Biochemist: The target is a DUF2007 domain-containing protein from the Terrabacteria group.

Target sequence: MSDDIVFLMSAPNEPMARFWEQVLSDEGIPALVRPGGPGAGGWGSVATFAHDLFVRQSDLERAREIVADDDDQDVADP

Starting nanobody, numbered sequentially: QVQLQESGGGLVQAGGSLRLSCAASERIDGFPYMGWFRQGPGKEREFAAAINRSGSRTYYADSVKGRFTISRDNDKNTVYLQMNSLKPDDTAVYYCAAIKREPGTDGSTVLMKEYWGQGTQVTVSS

Here is the predicted structure of the unmutated complex.
Amino acid sequence: MSDDIVFLMSAPNEPMARFWEQVLSDEGIPALVRPGGPGAGGWGSVATFAHDLFVRQSDLERAREIVADDDDQDVADP
Amino acid sequence: QVQLQESGGGLVQAGGSLRLSCAASERIDGFPYMGWFRQGPGKEREFAAAINRSGSRTYYADSVKGRFTISRDNDKNTVYLQMNSLKPDDTAVYYCAAIKREPGTDGSTVLMKEYWGQGTQVTVSS
Repeated sequence: MSDDIVFLMSAPNEPMARFWEQVLSDEGIPALVRPGGPGAGGWGSVATFAHDLFVRQSDLERAREIVADDDDQDVADP
Repeated sequence: QVQLQESGGGLVQAGGSLRLSCAASERIDGFPYMGWFRQGPGKEREFAAAINRSGSRTYYADSVKGRFTISRDNDKNTVYLQMNSLKPDDTAVYYCAAIKREPGTDGSTVLMKEYWGQGTQVTVSS
């Protein structure tokens, strides 16, 4: 019920947004990609259109971990 | 500023193989993702393959799954794309990409920043 669709990240262009969508989808996280429109990034809007990715609230933490790739399976090399 | 240099492109007959290389000016273990994108004649640039920092996860566009293999060699600071069973539709300029998480202009928004190589042409003749 309260599993709303929330903002995850911006991608600078459509190819990068589709790349992130594919990564998240392969990890079992559906994402919604919406064009941000001219100037949607707010810091350098030119001919290139930013695309925003949204996920369900319940997926947000996992999606952030996947995108950041801070989970190094070999990091525990004590 | 990372610099990426692709190599290994060329002309090949359908069914053939090529291996692309991407040498980086910085250590590649500092990038959460590295990958390959391609742009065919009259087409938009599209994702082809990607690999995460450790190499434990790889991702492929459906059009190349089972035929392309991405790998990385951190000692050589290089990412590879092994391309098998090539088809004319694989004809494209192939771009290496390195992807990094950066704060926004004023540090108020987190953005993913990509860095691109110059591209290497792959032409598959029938």

Structural biologist: Every structure and outcome here is computed, not measured.

Biochemist: Do Tyr33Arg in CDR1 and Ser56Asp in CDR2 improve the nanobody's predicted binding?

Structural biologist: No, they worsen it. Arg33 keeps tyrosine's contacts with target Phe19, Trp20 and the Ile66 backbone, but trades packing against Asp69 for a salt bridge to Asp70. Neither residue at 56 makes steady contact. The starting design remains the reference.

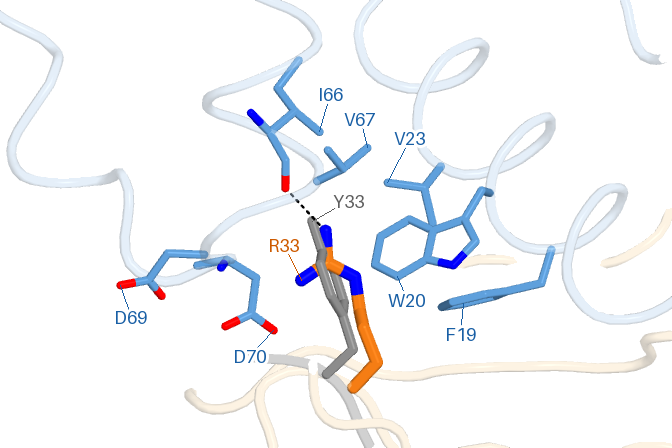
Tyr33Arg near target Phe19, Trp20 and Asp70, with the old side chain gray, the new orange and target residues blue. Throughout, dashed lines are the polar contacts of just the one model drawn; only those that persist from model to model count as bonds in the text.

Biochemist: Is Tyr59Glu in CDR2 with Ile99Pro in CDR3 a predicted upgrade or downgrade?

Structural biologist: A large downgrade, with no reliable binding mode. Tyr59 lies against target Val23, Asp26 and Glu27, where glutamate could be repelled. Ile99 covers target Met16 and Phe19, and proline might distort its loop.

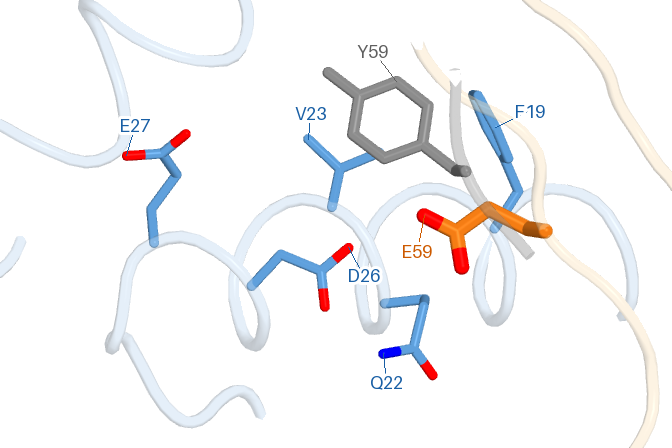
Tyr59Glu near target Val23, Asp26 and Glu27.

Biochemist: Are Thr105Ile and Met112Gln, both in CDR3, predicted to be better, worse or the same?

Structural biologist: About the same, so neither is kept. Position 105 stays off the interface. Met112 rests on target Met9 and Trp20, whereas glutamine touches Pro12 and hydrogen-bonds to Trp20, perhaps an even trade.

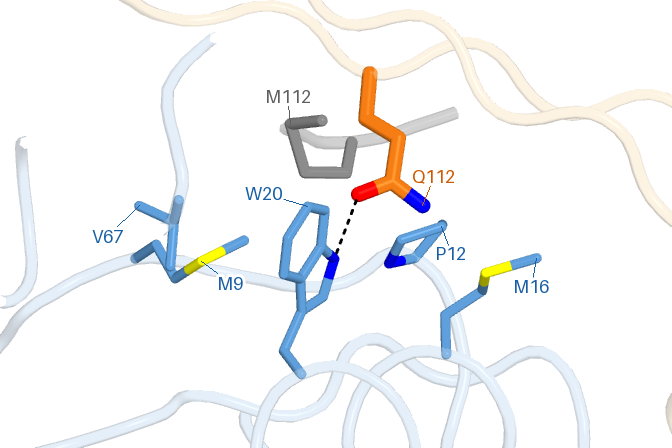
Met112Gln near target Met9, Pro12 and Trp20.

Biochemist: Do Ile99Tyr and Leu111Thr in CDR3 make a better binder?

Structural biologist: No, a worse one in the prediction. Tyr99 keeps target Met16 but loses Phe19, and binder Glu114 loses its hydrogen bond to target Asn13. Position 111 makes no steady contact, so I suspect the ring fits poorly.

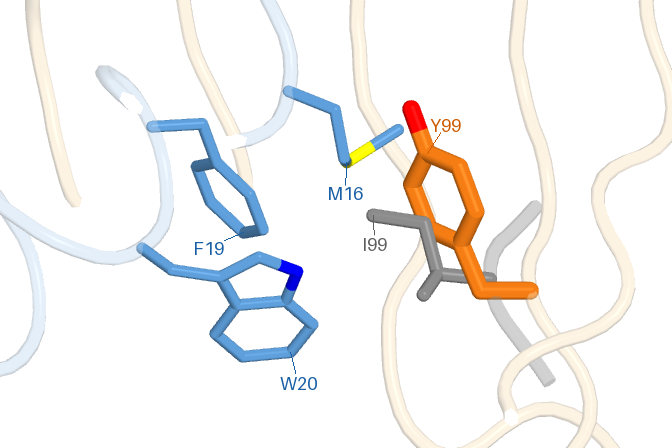
Ile99Tyr near target Met16, Phe19 and Trp20.

Biochemist: Upgrade or downgrade for Tyr33Phe with Tyr59Phe?

Structural biologist: A predicted downgrade. Both rings keep their hydrophobic partners, but without hydroxyls, 33 loses its hydrogen bond to the target's Ile66 backbone and 59 its bond to target Glu27. Either loss could matter.

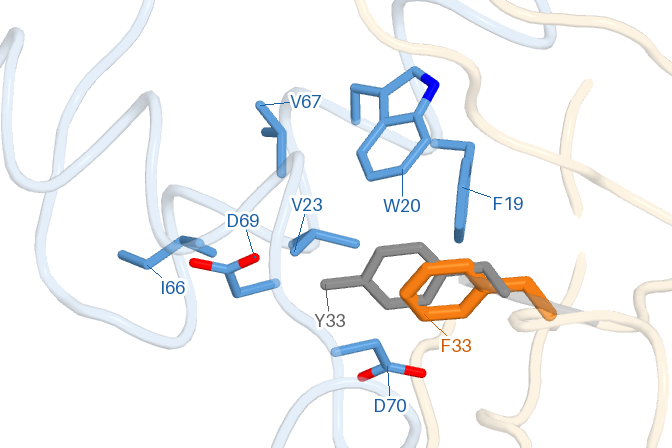
Tyr33Phe near target Phe19, Trp20 and Ile66.

Biochemist: How does Pro32Gln in CDR1 compare with the reference?

Structural biologist: Better, by prediction, and it becomes the reference. Proline only grazes target Ala68 and Asp69, while glutamine settles against Asp69. Binder Arg101 gains a salt bridge to target Asp70, and binder Ser108 and Val110 reach target Arg64, so the benefit may be partly indirect.

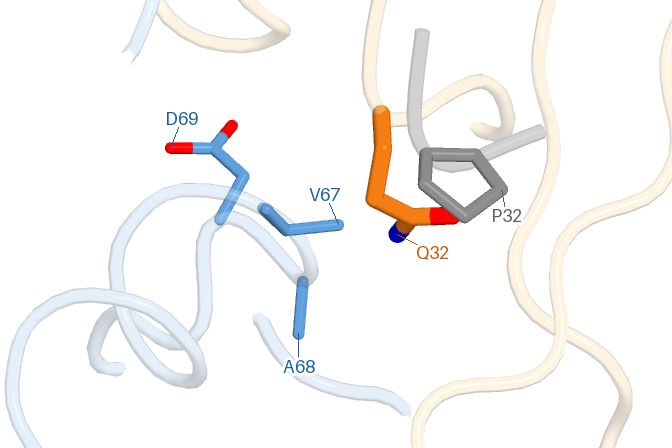
Pro32Gln near target Ala68 and Asp69.

Biochemist: Does Arg57Lys in CDR2 improve predicted binding?

Structural biologist: No, it's about the same, and arginine stays. Lysine loses the packing against target Glu27 but preserves the salt bridge, suggesting that either positive side chain serves.

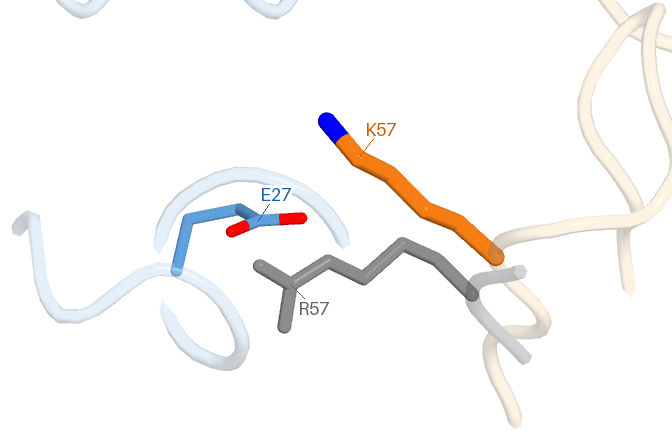
Arg57Lys beside target Glu27.

Biochemist: Is Ala50Leu with Asn52Arg, both in CDR2, an upgrade or a downgrade?

Structural biologist: A large predicted downgrade, leaving the nanobody's placement uncertain. Ala50 sits against target Phe19, and Asn52 brushes target Asp69. Longer side chains may crowd this region, though I can't separate their effects.

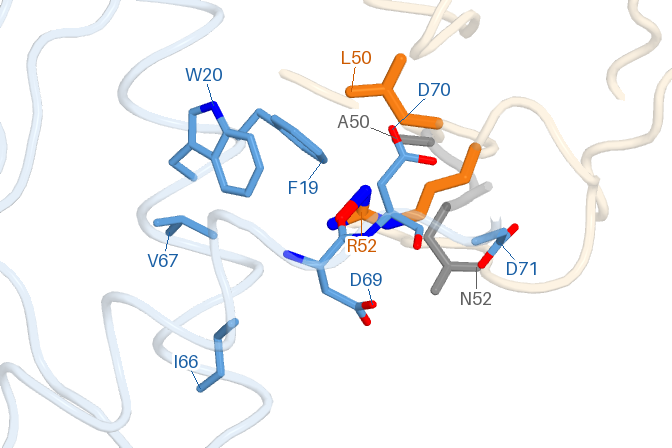
Ala50Leu and Asn52Arg near target Phe19 and Asp69.

Biochemist: Better, worse or the same with Ser54Asp and Tyr59Trp in CDR2?

Structural biologist: Far worse in the prediction, with no dependable complex. Ser54 has no steady partner, but aspartate adds negative charge near an acidic surface. Tryptophan may also be too bulky for tyrosine's place against target Val23 and Asp26.

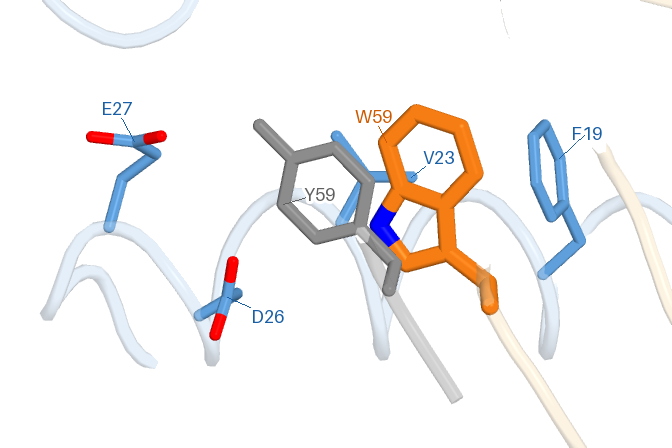
Tyr59Trp near target Val23, Asp26 and Glu27.

Biochemist: Do Ala50Phe and Ser54Met make a better binder?

Structural biologist: No, a worse one, as modelled. Phe50 touches target Phe19 just as alanine does, and Met54 only skims target Asp69. The contacts don't explain the decline.

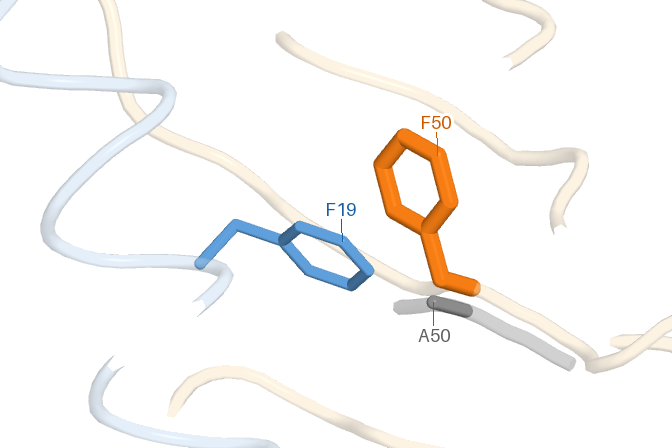
Ala50Phe beside target Phe19.

Biochemist: Upgrade or downgrade for Met112Phe with Glu114Tyr in CDR3?

Structural biologist: A predicted upgrade, and both enter the reference. Position 112 keeps target Trp20 and exchanges Val67 for Met9. Tyr114 retains glutamate's contacts with target Pro12 and Met16, and adds packing and a hydrogen bond to Trp20. Aromatic rings plausibly suit this hydrophobic patch.

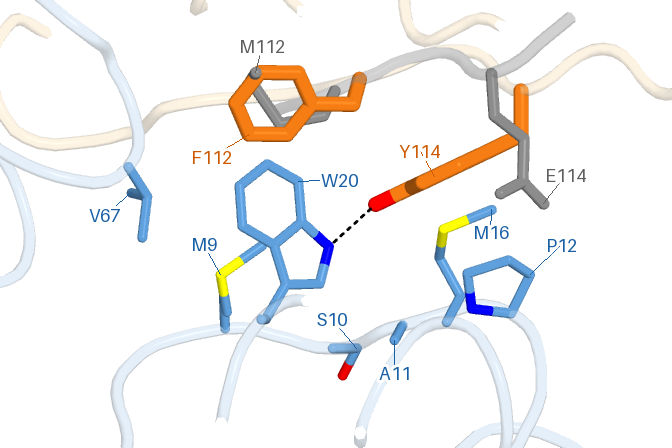
Met112Phe and Glu114Tyr near target Met9, Pro12, Met16 and Trp20.

Biochemist: How do Ser108Gln and Phe112Leu in CDR3 compare?

Structural biologist: About the same computationally, so the reference stands. Position 108 loses its backbone hydrogen bond to target Arg64, and Leu112 keeps target Trp20 but not Met9. Gains elsewhere, including a bond from binder Tyr59 to target Glu27, may compensate.

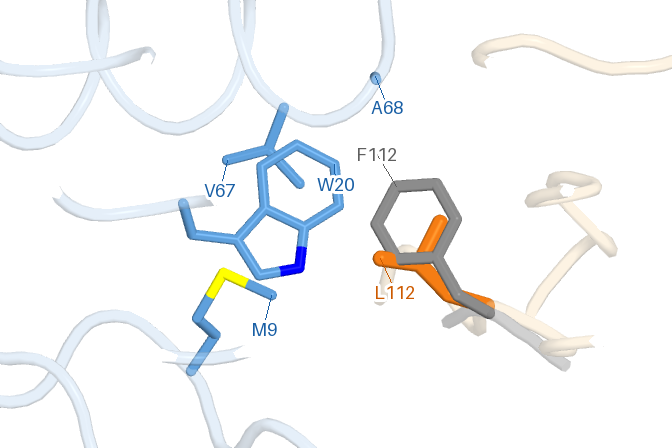
Phe112Leu near target Met9 and Trp20.

Biochemist: Does Gln32Lys improve predicted binding?

Structural biologist: No, it weakens it. Gln32 hydrogen-bonds to the target's Ala68 backbone and to both backbone and side chain of Asp69. Lysine keeps only the Asp69 backbone, and binder Tyr33 and Asn52 lose hydrogen bonds too. An amide, able to donate and accept, apparently fits better than a positive charge.

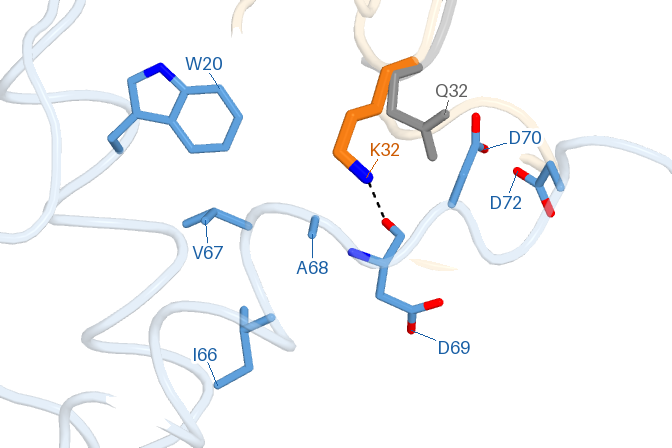
Gln32Lys near target Ala68 and Asp69.

Biochemist: Is Tyr33Ile with Phe112Trp an upgrade or a downgrade?

Structural biologist: A large downgrade in the prediction. Ile33 retains only target Phe19, giving up Trp20, Asp69 and the backbone bonds to Ile66 and Val67. Trp112 keeps target Trp20 and swaps Met9 for Val67. The losses at 33 look likelier to be responsible.

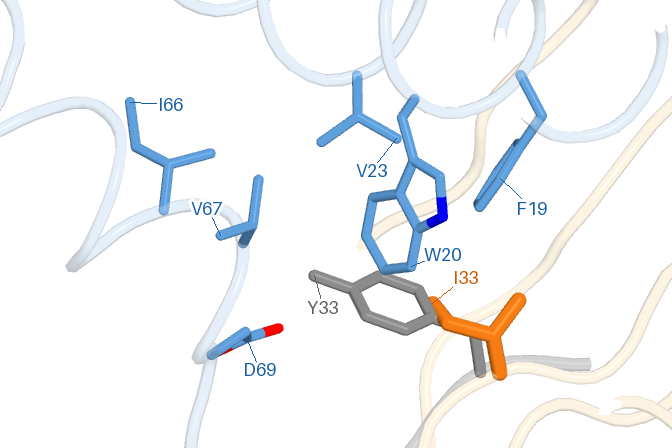
Tyr33Ile near target Phe19, Trp20 and Ile66.

Biochemist: Better, worse or the same with Tyr59Val and, in CDR3, Val110Pro?

Structural biologist: Predicted to be better, and both join the reference. Val59 keeps target Val23 and exchanges Asp26 for Gln22. Pro110 touches target Ala68 as valine does, and may stiffen the loop, where binder Thr109 now hydrogen-bonds to the target's Leu8 backbone. Neither mutation gets sole credit. Binder Tyr33 loses its bonds to the target backbone, so those seem dispensable here.

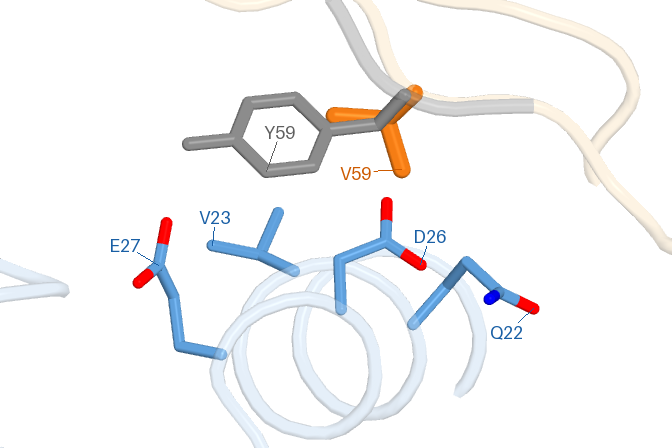
Tyr59Val near target Gln22, Val23 and Asp26.

Biochemist: Does Tyr33Ser make a better binder?

Structural biologist: No, a far worse one by prediction, with no trustworthy binding mode. Serine has a hydroxyl but no ring to cover target Phe19 and Trp20, which suggests that this packing is central.

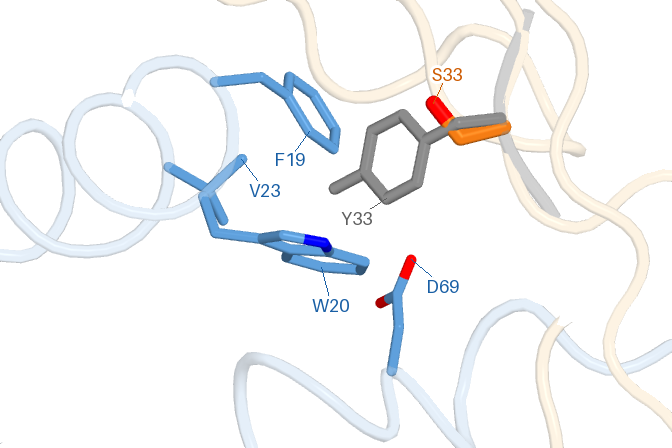
Tyr33Ser, laid onto the reference's pose, near target Phe19 and Trp20.

Biochemist: Upgrade or downgrade for Tyr114Phe?

Structural biologist: A large predicted downgrade. Removing just the hydroxyl costs the hydrogen bond to target Trp20 and the contact with Pro12, leaving only Met16. Binder Ile99 also loses target Trp20. The hydroxyl probably holds the ring in position.

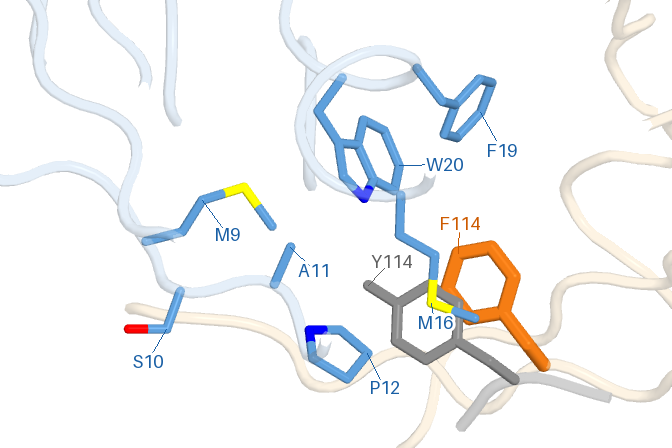
Tyr114Phe near target Pro12, Met16 and Trp20.

Biochemist: How does Tyr33Gly with Tyr114Ser compare?

Structural biologist: Far worse as computed, with no convincing complex. It removes the rings covering target Phe19 and Trp20 from position 33, and target Pro12 and Met16 from 114, probably leaving too little to grip that surface.

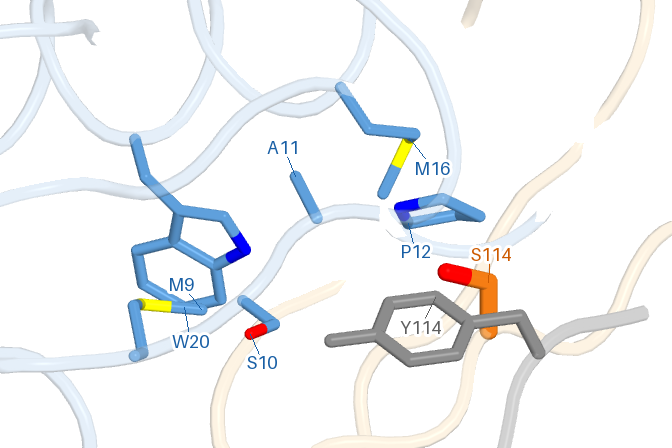
Tyr114Ser near target Pro12, Met16 and Trp20.

Biochemist: Which design is best overall?

Structural biologist: The one carrying Pro32Gln, Tyr59Val, Val110Pro, Met112Phe and Glu114Tyr. It is predicted to bind far better than the starting design, with a confidently modelled interface.

Final sequence: QVQLQESGGGLVQAGGSLRLSCAASERIDGFQYMGWFRQGPGKEREFAAAINRSGSRTVYADSVKGRFTISRDNDKNTVYLQMNSLKPDDTAVYYCAAIKREPGTDGSTPLFKYYWGQGTQVTVSS

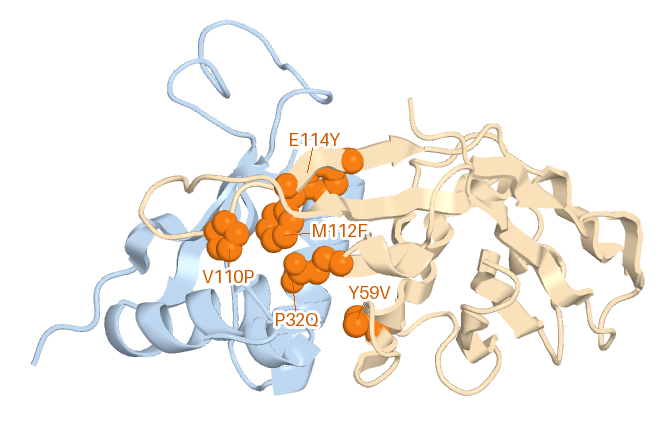
The final complex, with the target pale blue, the binder pale orange and side chains that differ from the start as orange spheres.

Biochemist: What does this target want from a binder?

Structural biologist: The predictions favor hydrophobic cover for the target's helical Met16, Phe19 and Trp20. Binder Tyr33, Ala50 and Ile99 supply it, alongside framework Phe37, Phe47 and Trp116. Position 114 wants tyrosine, whose hydroxyl bonds to target Trp20. Position 112 is more tolerant, with phenylalanine in the best design.

Around that core, they favor binder Gln32 against the target's Ala68 backbone, a positive residue at 57 for target Glu27, and binder Arg101 facing target Asp70. Valine at 59 and proline at 110 are favored as a pair.

They argue against small residues at 33, phenylalanine at 114 and lysine at 32. Bulk at 50, proline or tyrosine at 99, and added negative charge in CDR2 also look unfavorable, though those appear only alongside other mutations.